User: A loop proline with an arginine beside it marks this site on allophanate hydrolase from Mycobacterium tuberculosis, and a three-helix minibinder is modelled against it.

The target sequence is MAAIEEHLVELRVVPGPRDDWLVDPDALVHTIWMASNRSDRVGMRLQGRPLQHRWPDRQLPGEGVTRGAIQVPPNGLPVILGPDHPITGSYPVVGVITDEDIDKVAQIRPGQYVRLHWARPRSRLPGQGVTQAW

The starting binder is MPEKITIEDFERRKRRLEKMVETYELPDKYVYYMLQVLLQMVERFRRQGAPEEEVKKYRRQVKELMRRYLR

Predicted structure:
Amino acid sequence: MAAIEEHLVELRVVPGPRDDWLVDPDALVHTIWMASNRSDRVGMRLQGRPLQHRWPDRQLPGEGVTRGAIQVPPNGLPVILGPDHPITGSYPVVGVITDEDIDKVAQIRPGQYVRLHWARPRSRLPGQGVTQAW
Amino acid sequence: MPEKITIEDFERRKRRLEKMVETYELPDKYVYYMLQVLLQMVERFRRQGAPEEEVKKYRRQVKELMRRYLR
């Protein structure tokens, strides 16, 4: 049992509202991350090649955040927000973990590898358009 | 001092929300989260001194999106 897949947790992500704050938003899903020892109920910190902000001199206003949001602080290392996350945050949210995978985040242990994948777009078949979510 | 929010910024965020809702099966709270961002931008317009009529106009647009996309 030597395959990386035994230590690799795969999570689906939808693009976040501020993914344009990254020079290369696809780097989020092309990097294999490692879960940090500093993960807790506030957030899971990821280690790996840092992501680069497109506008390092701009400030974000405080914005509402949610469980499963992926923030990227100035150091470029993503944080997946957990259940005890603060109500607001000032770092760009570049992705959001899908409902199907949010419970998997809670099961990740320090030292495990994490790979993110963009969620699939909706089907293009007739009758499978936008789902009402109200 | 924080950077001012422009009408162009609001319209870009609004179009992005509409595209995201049509493109992806979004997490339960994602649409609510993006709508809260738009509401914060409208409040920033008010704080920046935008006329009350403009603030009401954009607030109505966000409320209409809420009716369309929430629950």

How does the binder sit?

Reply: Its first two helices and their connecting loop cover the target's Val14 to Arg18, including that proline, Pro17, and reach Val96, Asp99 and Arg122. All structures and binding outcomes here are computed, not measured. Each mutant carries substitutions in the binder and is compared with the parent sequence, the best design up to that point.

User: What does Lys63 to Glu do?

Reply: Predicted binding is about the same. This third-helix position has no lasting contact with the target under either charge, which probably explains the indifference. The parent sequence stays.

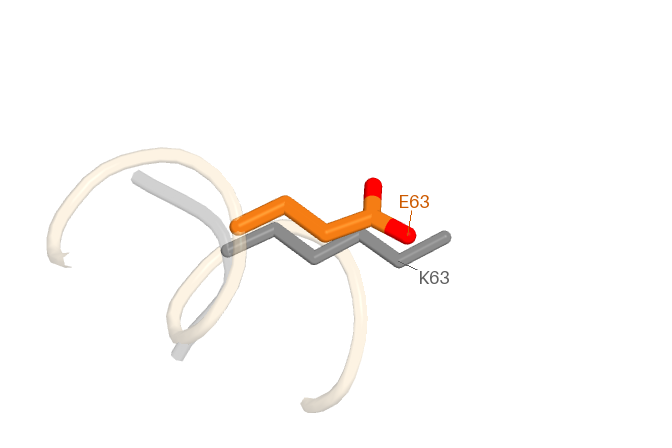
Lys63 to Glu, with no target residue near enough to draw; close-ups show old side chains gray, new ones orange and target residues blue. Dashes in these pictures mark polar contacts in a single prediction; the discussion ignores those that don't recur across predictions.

User: And Tyr24 to Thr?

Reply: The mutant is predicted to bind more weakly and is dropped. In the connecting loop, the tyrosine lies against the target's Val14, Pro15, Arg120 and Pro121. Threonine is probably too short to span them, though the mutant has no reliable placement to inspect.

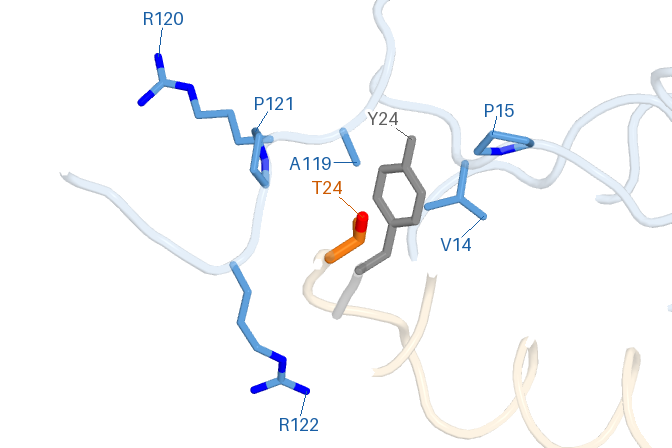
Tyr24 to Thr, with target Val14, Pro15 and Ala119 to Arg122.

User: What about Glu25 to Asp with Gln40 to His?

Reply: Weaker binding is predicted, so neither is kept. The loop glutamate grazes the target's Val14 and Arg122, while the second-helix glutamine rests on target Glu63. The mutant cannot be positioned with confidence, and neither substitution can be singled out.

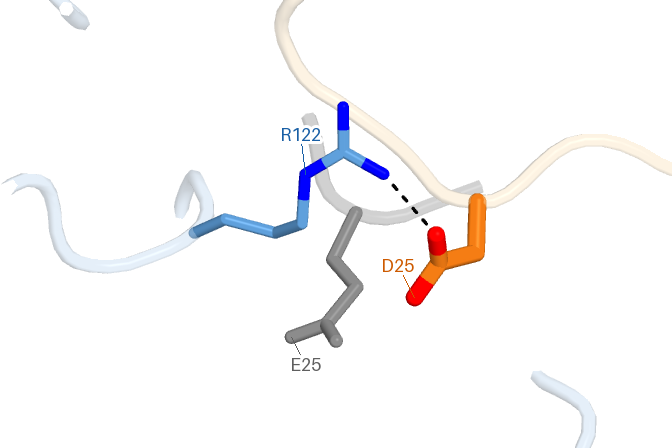
Glu25 to Asp, with target Arg122.

User: How does Pro27 to Ser fare?

Reply: It is predicted to bind more tightly and becomes the parent sequence. Just before the second helix, proline's contact with target Val14 and Val96 gives way to a serine hydrogen bond with target Asp99. The binder shifts, its Lys29 forms a salt bridge with Asp99, and its Asp28 no longer sits near that like charge. Better pairing around the aspartate plausibly explains the gain.

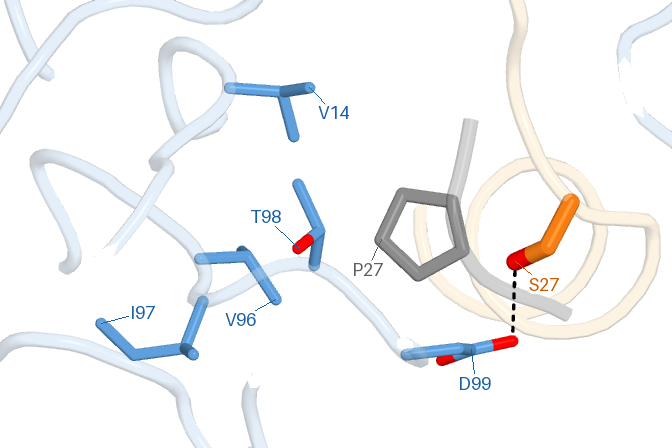
Pro27 to Ser, with target Val14 and Val96 to Asp99.

User: What happens with Met1 to Arg?

Reply: The prediction is essentially unchanged, and methionine stays. It only brushes target Gln59, whereas Arg1 hydrogen-bonds to that residue through its own backbone. A bond at a chain end, which is often mobile, may be worth little.

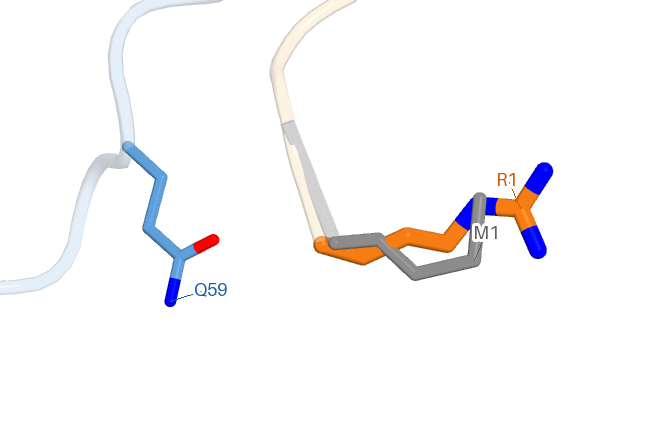
Met1 to Arg, with target Gln59.

User: And Met34 to Phe?

Reply: This mutant is predicted to bind much more tightly and is the new parent sequence. Both side chains reach from the second helix to target Pro17, so the partner is unchanged. Aromatic rings stack well on proline, and a rigid ring may cover it better than flexible methionine. The gain comes despite binder Arg16 losing its hydrogen bond to the backbone of target Gly16.

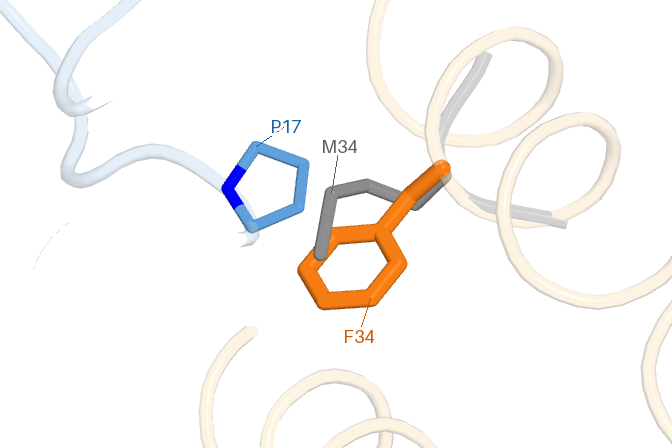
Met34 to Phe, with target Pro17.

User: What of Tyr24 to Leu with Ser27 to Lys?

Reply: The pair is predicted to bind far more weakly and is discarded. Leucine still meets target Pro15 and Pro121 but loses Ala119, Arg120 and the backbone hydrogen bond to Arg122. Lysine trades serine's bond with target Asp99 for a salt bridge to Glu100. The loss fits the earlier hint that position 24 needs a large ring, but either substitution could contribute.

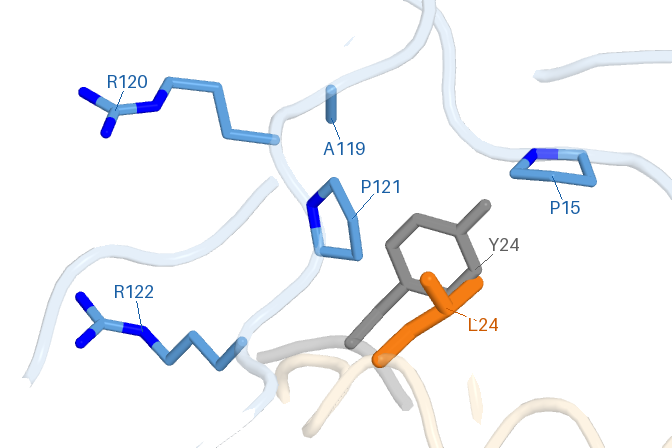
Tyr24 to Leu, with target Pro15 and Ala119 to Arg122.

User: How about Arg13 to Gly with Met41 to Ile?

Reply: Predicted binding weakens, and the parent sequence stands. From the first helix, Arg13 hydrogen-bonds to the target's Pro17 backbone, lies along Arg18 and pairs with Asp20. Glycine keeps none of this and also tends to loosen helices. Position 41 only skims target Arg18 and Glu63 either way, making the missing arginine the likelier, though unproven, cause.

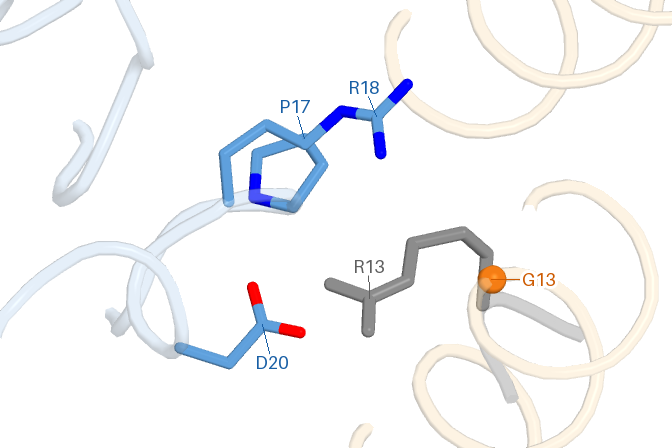
Arg13 to Gly, with target Pro17, Arg18 and Asp20.

User: What does Lys29 to Tyr do?

Reply: It is predicted to bind more weakly, so lysine remains. Early in the second helix, lysine bridges to target Asp99 and hydrogen-bonds to the Arg67 backbone. Tyrosine instead leans on and bonds with target Thr66, which apparently does not repay the lost charge pair.

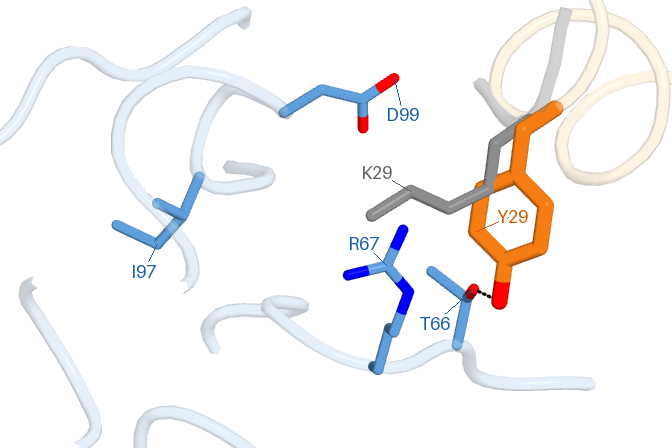
Lys29 to Tyr, with target Thr66, Arg67, Ile97 and Asp99.

User: And Arg13 to Trp?

Reply: Much weaker binding is predicted, and the mutant is set aside. It has no dependable bound arrangement, so the reason is an inference: a bulky, neutral ring cannot replace arginine's salt bridge with target Asp20, and may fit poorly beside Pro17 and Arg18.

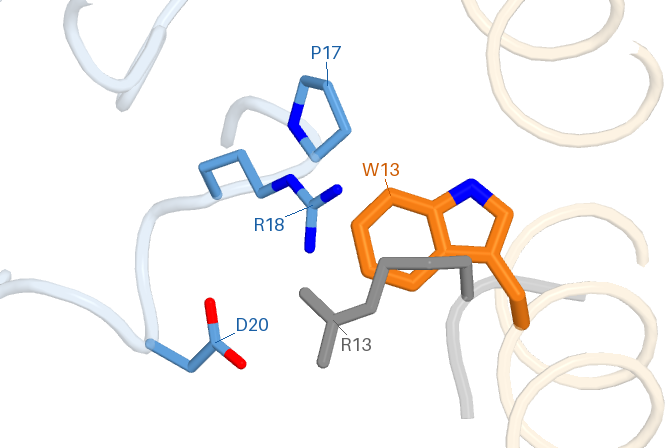
Arg13 to Trp, with target Pro17, Arg18 and Asp20.

User: What about Glu3 to Arg with Tyr30 to Lys?

Reply: Together they are predicted to bind far more weakly, and neither is carried forward. Near the binder's N terminus, a salt bridge with target Arg58 becomes a meeting of like charges. In the second helix, lysine keeps tyrosine's contact with target Val96 but loses Val14 and the hydrogen bond to Pro15's backbone. It bonds to target Ile97 and Asp99 instead, while the binder shifts and its Lys29 loses Asp99. Either substitution could be responsible.

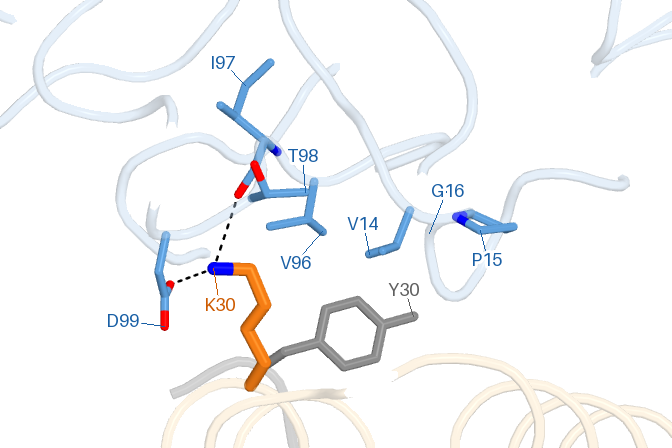
Tyr30 to Lys, with target Val14 to Gly16 and Val96 to Asp99.

User: How do Pro2 to Gln and Glu3 to Leu fare?

Reply: They leave predicted binding about level and are not adopted. Glutamine rests on target Pro61 as proline does. Leucine gives up the salt bridge with target Arg58, touches Trp21 and keeps the backbone bond to Gln59. That bridge therefore looks replaceable.

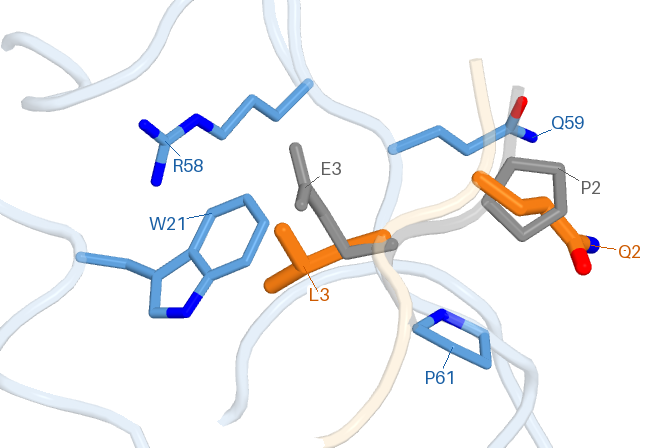
Pro2 to Gln and Glu3 to Leu, with target Trp21, Arg58, Gln59 and Pro61.

User: And Glu25 to Arg?

Reply: No real change is predicted, so glutamate stays. It lies against target Arg122, whereas arginine makes only glancing contact. Since the reversal is tolerated, charge pairing here seems to matter little.

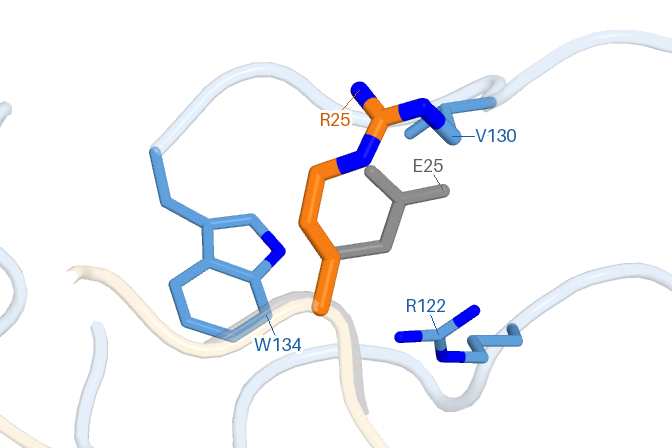
Glu25 to Arg, with target Arg122, Val130 and Trp134.

User: What comes of Met1 to Pro with Met20 to Leu?

Reply: The mutant is predicted to bind more tightly, and both enter the parent sequence. Position 1 still just brushes target Gln59, and position 20, in the first helix, still sits on target Pro15. Leucine may fit that proline more snugly, but the contacts do not explain the gain or assign the credit.

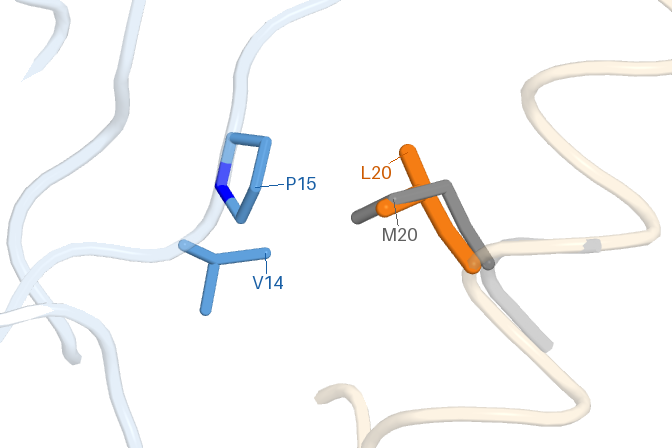
Met20 to Leu, with target Val14 and Pro15.

User: What does Arg13 to Ala do?

Reply: Alanine is predicted to bind more weakly and is not kept. It hardly reaches target Pro17, and the backbone hydrogen bond and Asp20 salt bridge disappear. Because alanine suits helices, this points to the loss of arginine's side-chain contacts.

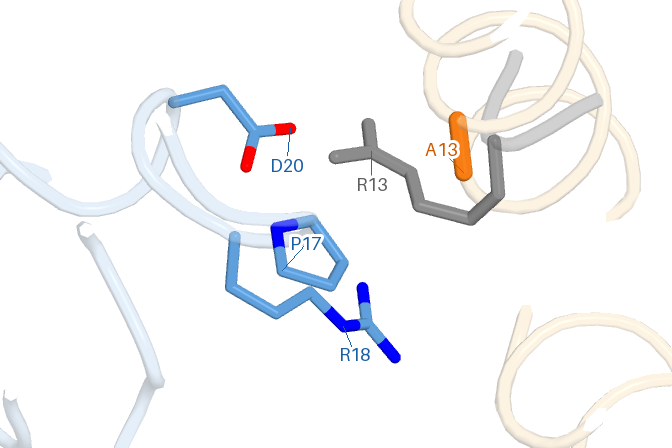
Arg13 to Ala, with target Pro17, Arg18 and Asp20.

User: And Arg13 to Lys with Glu25 to Asp?

Reply: Weaker binding is predicted, leaving the parent sequence in place. Lysine retains the contacts with target Pro17 and Arg18 but misses Asp20, while aspartate draws back from target Arg122. Arginine's longer, forked end may be needed to hold Pro17 and Asp20 at once, although Asp25 could share the blame.

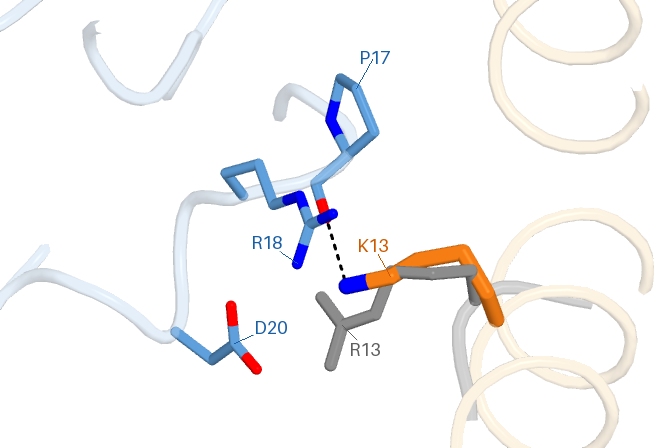
Arg13 to Lys, with target Pro17, Arg18 and Asp20.

User: What about Glu3 to Asp with Tyr58 to Ala?

Reply: Predicted binding is much the same, and neither is retained. Aspartate preserves the salt bridge with target Arg58 and adds a hydrogen bond to the Gln59 backbone, without evident benefit. The binder's own position 58, in the third helix, has no stable target contact in either form.

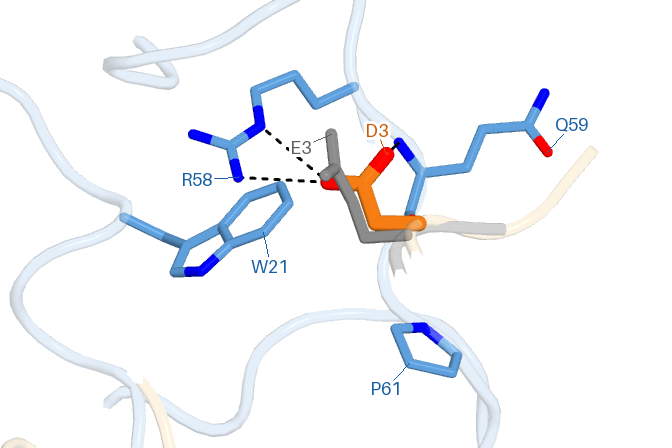
Glu3 to Asp, with target Trp21, Arg58, Gln59 and Pro61.

User: How does Gln40 to Arg fare?

Reply: It makes no appreciable difference to predicted binding, so glutamine stays. A hydrogen bond to the backbone of target Gly64 is exchanged for contact with Thr88, apparently an even trade.

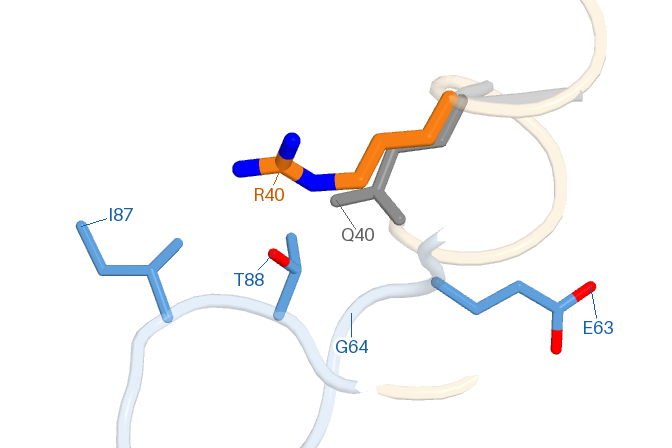
Gln40 to Arg, with target Glu63, Gly64, Ile87 and Thr88.

User: Which design is best overall?

Reply: The one combining Met1 to Pro, Met20 to Leu, Pro27 to Ser and Met34 to Phe. It is predicted to bind far more tightly than the starting binder, with a confidently modelled interface.

Its sequence is PPEKITIEDFERRKRRLEKLVETYELSDKYVYYFLQVLLQMVERFRRQGAPEEEVKKYRRQVKELMRRYLR

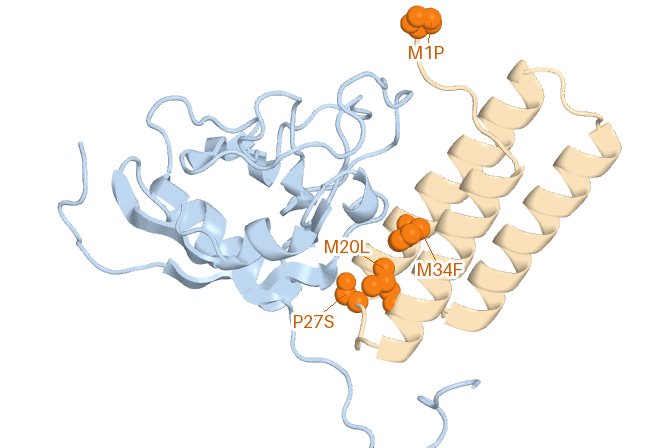
The final complex, with the target pale blue, the binder pale orange and side chains that differ from the start as orange spheres.

User: What does this target want from a binder?

Reply: The predictions favor large nonpolar surfaces over its prolines and valines. Phe34 on target Pro17 is the clearest single gain, and Tyr24 spans target Pro15 and Pro121. Leu20 on target Pro15 and Tyr30 on target Val14 and Val96 fit the pattern, though neither is changed in isolation.

Around that patch, they favor polar partners for the target's aspartates: Arg13 reaching both Asp20 and the Pro17 backbone, and a small hydrogen-bond donor, Ser27, with positively charged Lys29 at Asp99. Binder positions 1 to 3, 25, 40, 58 and 63 each tolerate at least some change.

The predictions argue against shrinking Tyr24, replacing Arg13 with something small or bulky, and trading Lys29's charge for an aromatic ring. Even lysine at position 13 is a doubtful stand-in for arginine.